The target was an archaeal sulfurtransferase of the TusA family, or possibly one domain of it. The site spanned a helical surface and an adjoining strand, and the binder was a 120-residue nanobody.

Target sequence: MLRPIGEEDDGCVEKSPQRHAIMGGATKPAPTHRLNVLGFHCPVPVMKTKEALLGLNKGDVLEVLADDPETRFDMPMVLGRTHHRLLEMQEEHGELRFLIEVDP

Starting nanobody: QVQLVESGGGLVQPGGSLRLSCAASGFTFSDYPMSWVRQAPGEGFEWVSSIFPDGRTLDGDSAKGRFTTSRDDAKNTLYLQMSNLQPEDTGVYYCATASEDSSGERKISWGQGTQVTVSS

Predicted structure:
Amino acid sequence: MLRPIGEEDDGCVEKSPQRHAIMGGATKPAPTHRLNVLGFHCPVPVMKTKEALLGLNKGDVLEVLADDPETRFDMPMVLGRTHHRLLEMQEEHGELRFLIEVDP
Amino acid sequence: QVQLVESGGGLVQPGGSLRLSCAASGFTFSDYPMSWVRQAPGEGFEWVSSIFPDGRTLDGDSAKGRFTTSRDDAKNTLYLQMSNLQPEDTGVYYCATASEDSSGERKISWGQGTQVTVSS
């Protein structure tokens, strides 16, 4: 389970396996894709997020997992200059979870 | 030149309130998201809140229910209304914004900060 830093494994976008409660949930949409940038440091998490968003379609929801504390400052600033909508930022035990709606 | 100048900090007792201001110049303020961040003594930066050009806000956990972020685009000014302050809110508060230069390279601009001290 080894992923070299800076290789094509960086920013791999995975299709989320589940769309729970798609119709009943008004609070937050279920993610359609996931980007794992755990272990990366500023500015890599936001750069990979921007790159991933270019490959997604209007209406997709990207979940980003990060653990660099600076990401909580960088992500809103970067996304706020785009048409993408940052829906959520959560932090638990040093891990950050961002939920981003693509070009709504 | 982007300039951000924070003001409004001071000494308050626990449970008190303060309103911080950030005067912005050197860019089209109304086009950019703005953020408040803070730094407690000896700690790293903590994101407090962000406000988007359309006025929508996202609040960090420390701000939810206690702080309100607003902007006045006509005055190029960002505000942070803080209430129910606790000693843990002590620190230097900065406003920040991101821009891109002509090569597309990201740059985050910060003000000098304003000191907030909550002590009994």

Every structure and binding effect described here was predicted by computation, not measured. Numbering is sequential along each chain rather than by an antibody scheme. Residues belong to the nanobody unless marked as the target's, and CDR1 to CDR3 are its binding loops.

## Step 1: Position 52

Phenylalanine 52 in CDR2 was mutated to tyrosine. The starting design had no reliable placement on the target, so its contacts were unknown. Under this variant, the predicted interaction was disfavoured. It could not be placed either, leaving the added hydroxyl's effect unexplained, and the start remained the running best.

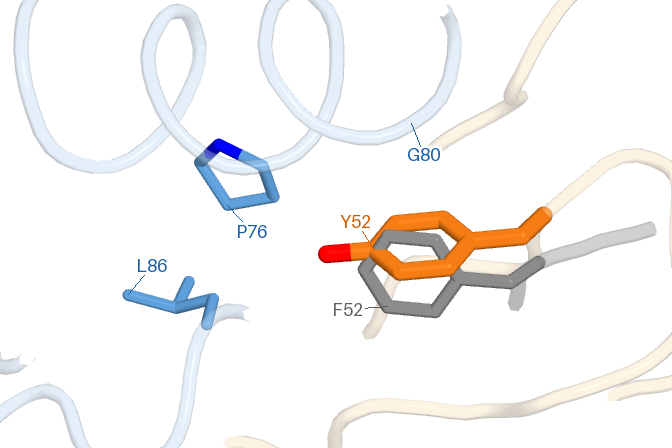
Phenylalanine 52 (old side chain, gray) to tyrosine (new, orange), with target Pro76, Gly80 and Leu86 (blue). Here and below, any dashes link polar atoms that lie close in one sampled model; the discussion ignores those that don't recur across predictions.

## Step 2: Position 54

Aspartate 54 in CDR2, its contacts likewise unknown, was lengthened to glutamate. The prediction flagged a possible affinity gain, and this became the running best. The complex now had a defined arrangement, but Glu54 made no lasting contact that would explain the gain.

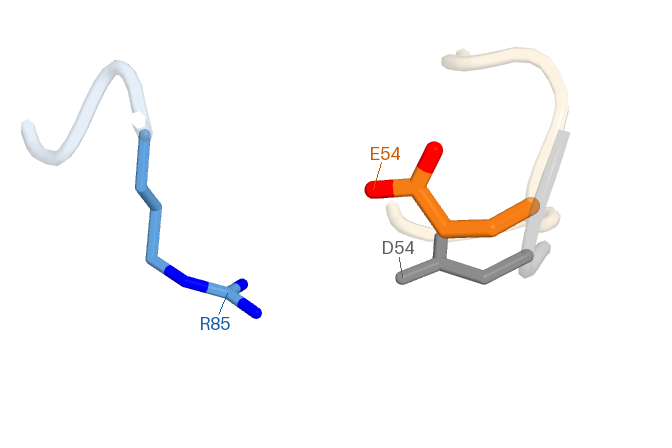
Aspartate 54 to glutamate, with target Arg85.

## Step 3: Positions 52 and 53

Phenylalanine 52 to threonine was paired with proline 53 to leucine. Phe52 lay against target Pro76, Gly80 and Leu86, while Pro53 had no consistent partner. When evaluated, the pair badly hurt predicted binding and was dropped. Placement became uncertain, perhaps through lost aromatic packing, a looser CDR2, or both.

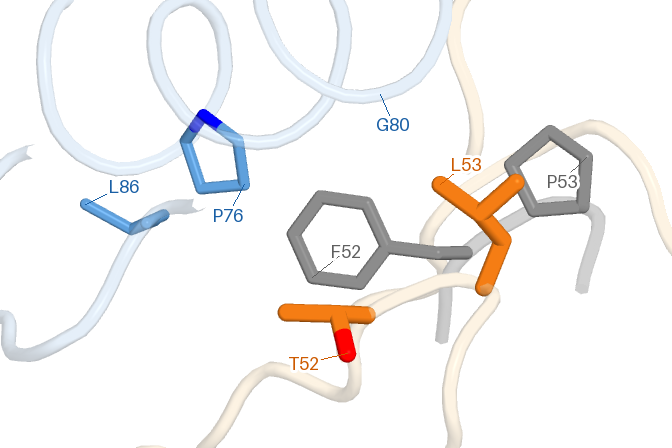
Phenylalanine 52 to threonine and proline 53 to leucine, with target Pro76, Gly80 and Leu86.

## Step 4: Position 35

Serine 35 in CDR1, which had no regular target contact, was mutated to tyrosine. For this variant, modelled binding probably deteriorated sharply, so serine stayed. No dependable complex emerged, and the ring may have been too large for the position.

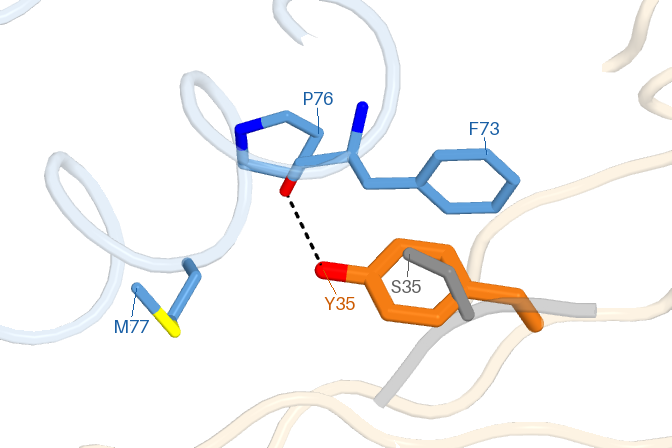
Serine 35 to tyrosine, with target Phe73, Pro76 and Met77.

## Step 5: Position 96

Alanine 96 in CDR3, also without a stable contact, was mutated to leucine. In simulations, the variant bound far more favourably than the running best and replaced it.

Leu96 reached target Met77, plausibly burying more hydrophobic surface. Framework Phe45 gained a backbone hydrogen bond to target Arg72 and packing against target Phe73, while Pro33 exchanged target Pro76 for target Arg81. The benefit may therefore have involved a wider settling of the interface.

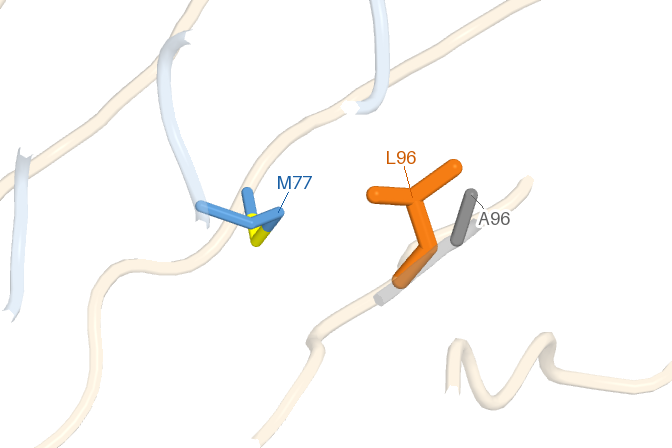
Alanine 96 to leucine, with target Met77.

## Step 6: Positions 35 and 56

Serine 35 to threonine accompanied arginine 56 to aspartate. Ser35 now grazed target Pro76 and Met77. Arg56, in CDR2, lay against the like-charged target Arg85 and hydrogen-bonded to the backbone of target Leu86.

Under this variant, the predicted interaction was strongly disfavoured, and neither mutation was kept. Aspartate might have been expected to attract target Arg85, but no clear arrangement formed, and the two effects could not be separated.

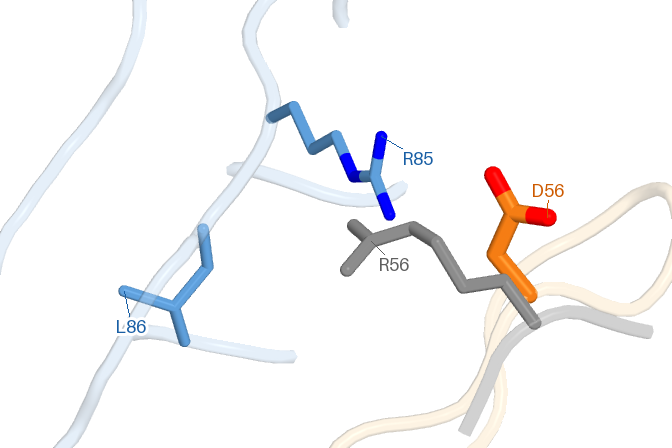
Arginine 56 to aspartate, with target Arg85 and Leu86.

## Step 7: Position 33

Proline 33 in CDR1, nestled against target Met77, Gly80 and Arg81, was mutated to tyrosine. The prediction flagged a possible large affinity loss, so proline remained. New contacts could not be assigned. A glycine lets a partner approach a helix closely, which may have left little room for tyrosine.

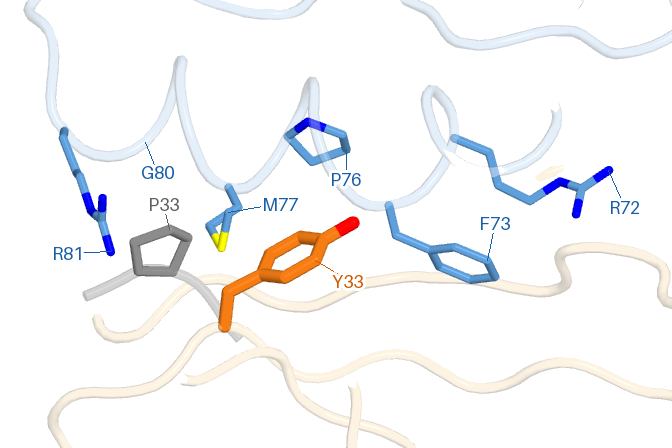
Proline 33 to tyrosine, with target residues including Met77, Gly80 and Arg81.

## Step 8: Positions 56 and 107

Arginine 56 to histidine was combined with lysine 107 to serine. Arg56 still touched target Arg85 and Leu86, whereas Lys107 in CDR3 had no persistent contact. On evaluation, the pair helped predicted binding and was carried forward.

His56 preserved the packing and the hydrogen bond and, being mostly neutral, plausibly eased repulsion from target Arg85. Ser107 had no steady partner, but neither mutation was tested alone. Trp47 and Ile108 gained packing against target Phe73 as Trp110 lost it. Leu96 loosened from target Met77, and Arg106 lost its salt bridge to target Asp74.

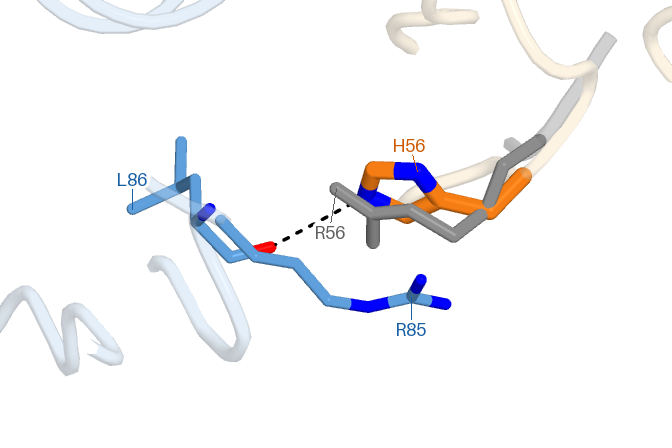
Arginine 56 to histidine, with target Arg85 and Leu86.

## Step 9: Position 96

Leucine 96, now only brushing target Phe73 and Met77, was mutated to phenylalanine. Modelled binding probably deteriorated greatly, and leucine was retained. The variant had no trustworthy placement. Since leucine had outperformed alanine, the position seemed to accept some bulk but not a rigid ring.

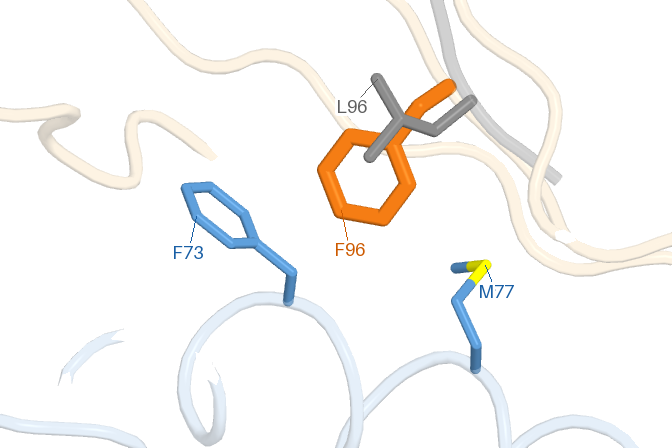
Leucine 96 to phenylalanine, with target Phe73 and Met77.

## Step 10: Position 34

Methionine 34 in CDR1, in marginal contact with target Met77, was mutated to proline. In simulations, the variant bound far less favourably than the running best and was discarded. Its interface was unresolved. This side chain usually faces the nanobody's core, so proline may have disturbed the fold.

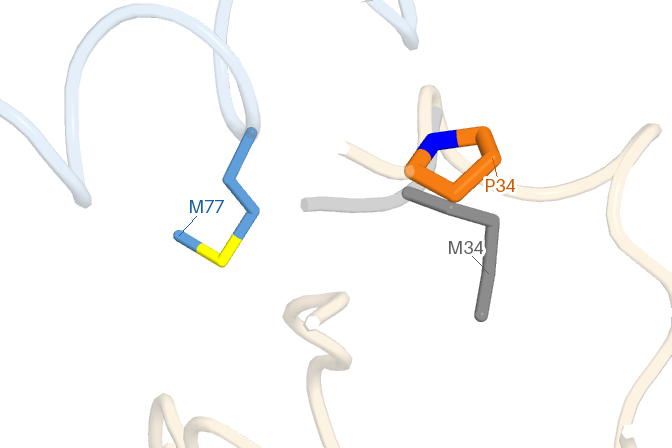
Methionine 34 to proline, with target Met77.

## Step 11: Position 58

Leucine 58 in CDR2, which rested along target Leu86, Leu87 and Glu88, was mutated to phenylalanine. The predicted interaction was heavily disfavoured, so leucine stayed. No reliable contacts emerged, and the flat ring may have fitted the strand poorly.

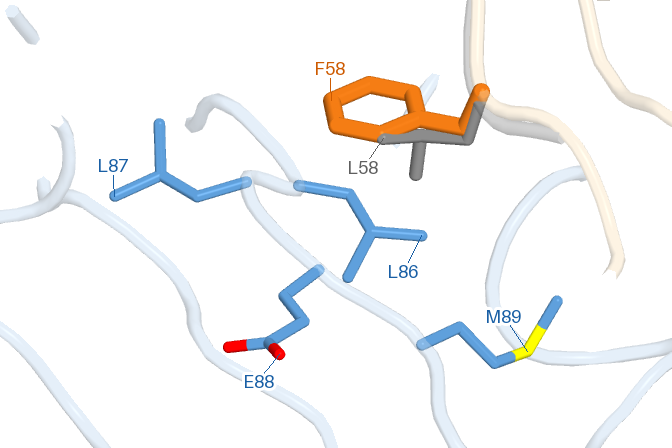
Leucine 58 to phenylalanine, overlaid on the earlier design's pose, with target Leu86 through Met89.

## Step 12: Position 52

Phenylalanine 52, still covering target Pro76, Gly80 and Leu86, was mutated to leucine. The calculation flagged a possible large affinity loss, and the mutation was set aside. The complex became ill-defined, suggesting that hydrophobicity alone could not replace the phenyl ring's shape.

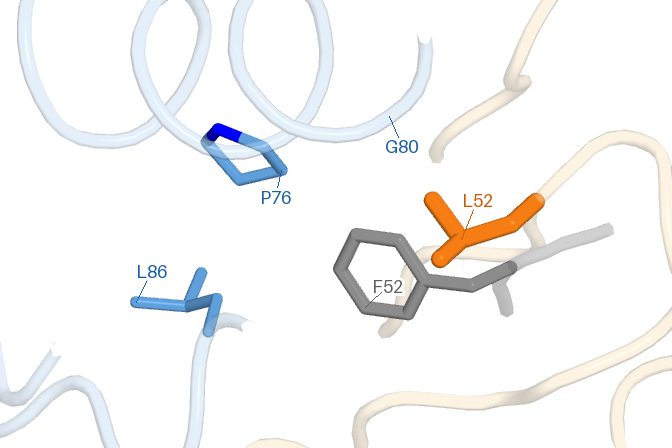
Phenylalanine 52 to leucine, with target Pro76, Gly80 and Leu86.

## Step 13: Positions 32 and 97

Tyrosine 32 to tryptophan in CDR1 came with threonine 97 to proline in CDR3. Tyr32 leaned on and hydrogen-bonded to target Arg81, while Thr97 skimmed target Met77. When evaluated, the pair severely hurt predicted binding and was rejected. No settled interface remained, and either the lost hydroxyl or the constrained backbone could have been responsible.

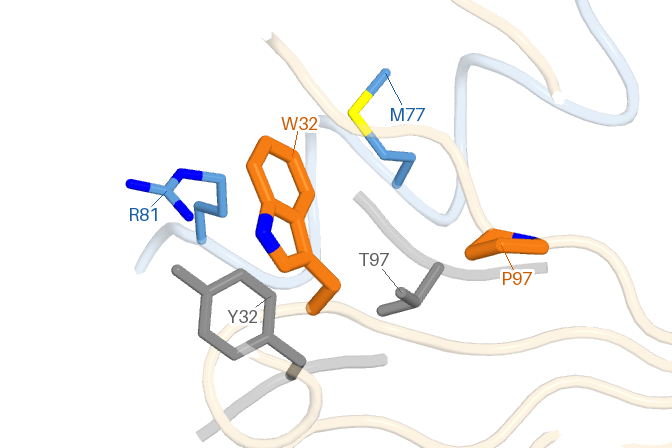
Tyrosine 32 to tryptophan and threonine 97 to proline, with target Met77 and Arg81.

## Step 14: Positions 58 and 106

Leucine 58 to phenylalanine was joined by arginine 106 to lysine. Leu58 lined target Leu86 through Glu88, and Arg106 in CDR3 sat near the like-charged target Lys50. Modelled binding probably deteriorated steeply, and both were dropped. Placement was uncertain. Lysine kept the positive charge, and step 11 suggested that Phe58 alone could account for the loss.

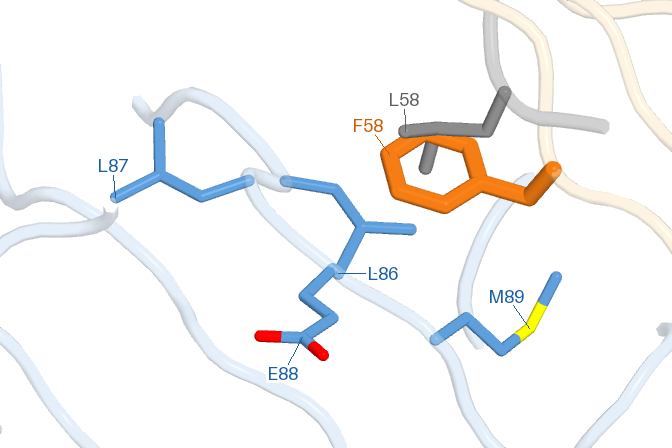
Leucine 58 to phenylalanine, with target Leu86 through Met89.

## Step 15: Position 33

Proline 33, still against target Met77, Gly80 and Arg81, was mutated to tyrosine, now alongside His56 and Ser107. In simulations, the variant bound much less favourably than the running best, which stood. It could not be positioned reliably, again consistent with crowding at the helix.

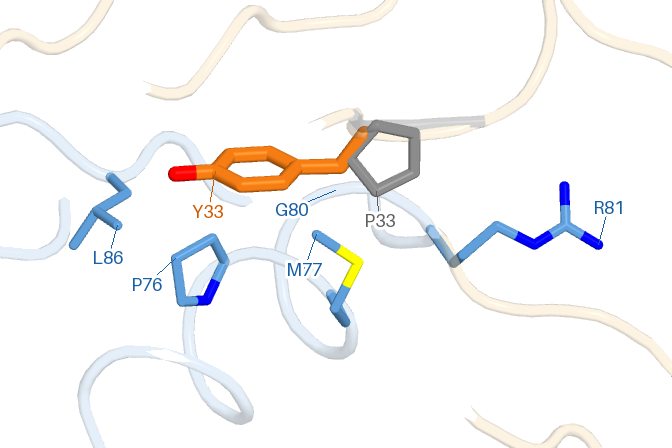
Proline 33 to tyrosine, overlaid on the earlier design's pose, with target residues including Met77, Gly80 and Arg81.

## Step 16: Position 50

Serine 50 in CDR2, lightly touching target Pro76, was mutated to glycine. Under this variant, the predicted interaction was strongly disfavoured, so serine was kept. No definite complex formed. So slight a contact did not explain the loss, though glycine may have loosened the base of the loop.

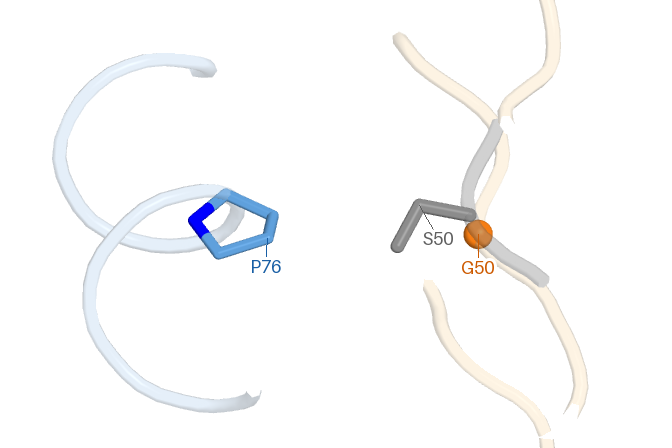
Serine 50 to glycine, with target Pro76.

## Step 17: Positions 52 and 58

Phenylalanine 52 to tryptophan was paired with leucine 58 to serine. Together, the old residues covered target Pro76, Gly80 and Leu86 through Glu88. The prediction flagged a possible large affinity loss, and neither was adopted. New contacts were indeterminate, but excess bulk at 52 or lost packing at 58 may have contributed.

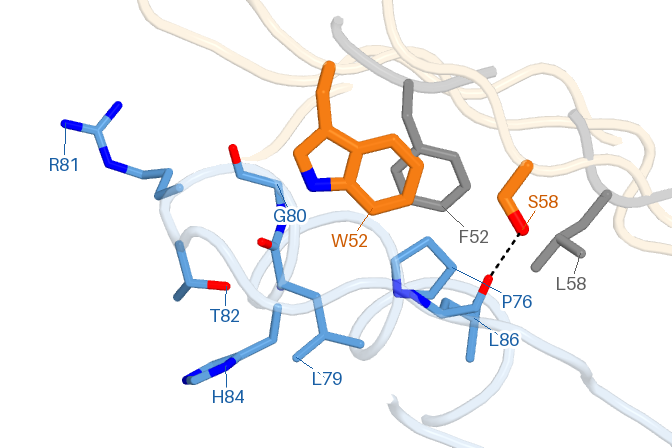
Phenylalanine 52 to tryptophan and leucine 58 to serine, with target residues including Pro76, Gly80 and Leu86.

## Step 18: Position 33

Proline 33, seated on target Met77, Gly80 and Arg81, was mutated to leucine. On evaluation, this greatly hurt predicted binding and was not kept. Like tyrosine, leucine left no credible placement, suggesting that proline's compactness or its backbone constraint mattered.

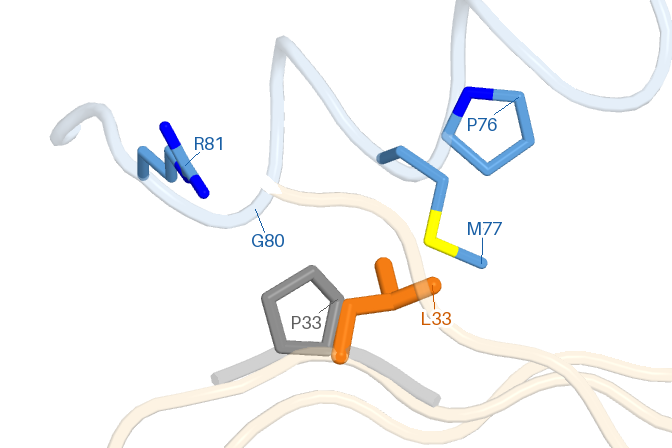
Proline 33 to leucine, with target Pro76, Met77, Gly80 and Arg81.

## What the predictions favoured

The overall best came from step 8 and carried Glu54, His56, Leu96 and Ser107. It was predicted to bind far better than the start, through a confidently modelled interface.

Final nanobody: QVQLVESGGGLVQPGGSLRLSCAASGFTFSDYPMSWVRQAPGEGFEWVSSIFPEGHTLDGDSAKGRFTTSRDDAKNTLYLQMSNLQPEDTGVYYCLTASEDSSGERSISWGQGTQVTVSS

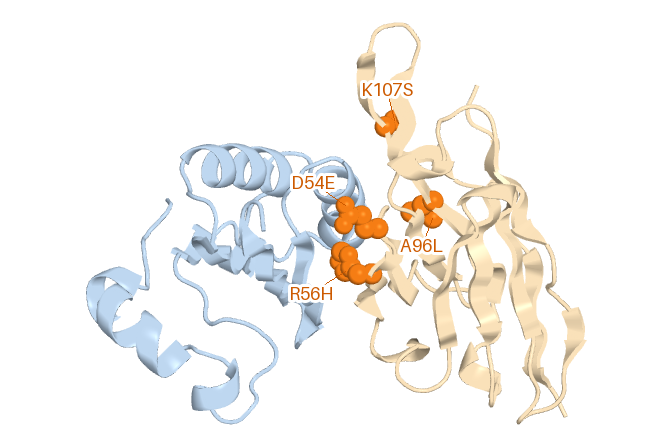
The final complex, with the target pale blue, the nanobody pale orange and its mutated side chains as orange spheres.

The predictions favoured a closely fitted, largely hydrophobic surface: compact proline at 33 and phenylalanine at 52 against the helix around target Gly80, and leucine at 58 along the strand. Tyr32 and the backbone of Asp31 supplied hydrogen bonds to target Arg81. Val37, Phe45, Trp47 and Ile108 surrounded target Phe73, and Ala98 met target Met77, although these five were never varied.

Near target Met77, leucine at 96 was preferred to both alanine and phenylalanine. Beside target Arg85, mostly neutral histidine at 56 was favoured in combination with Ser107, and glutamate at 54 helped for no evident reason. The predictions argued against larger residues at 33, replacing Phe52, the aromatic rings tried at 35, 58 and 96, and backbone-altering proline at 34 or glycine at 50.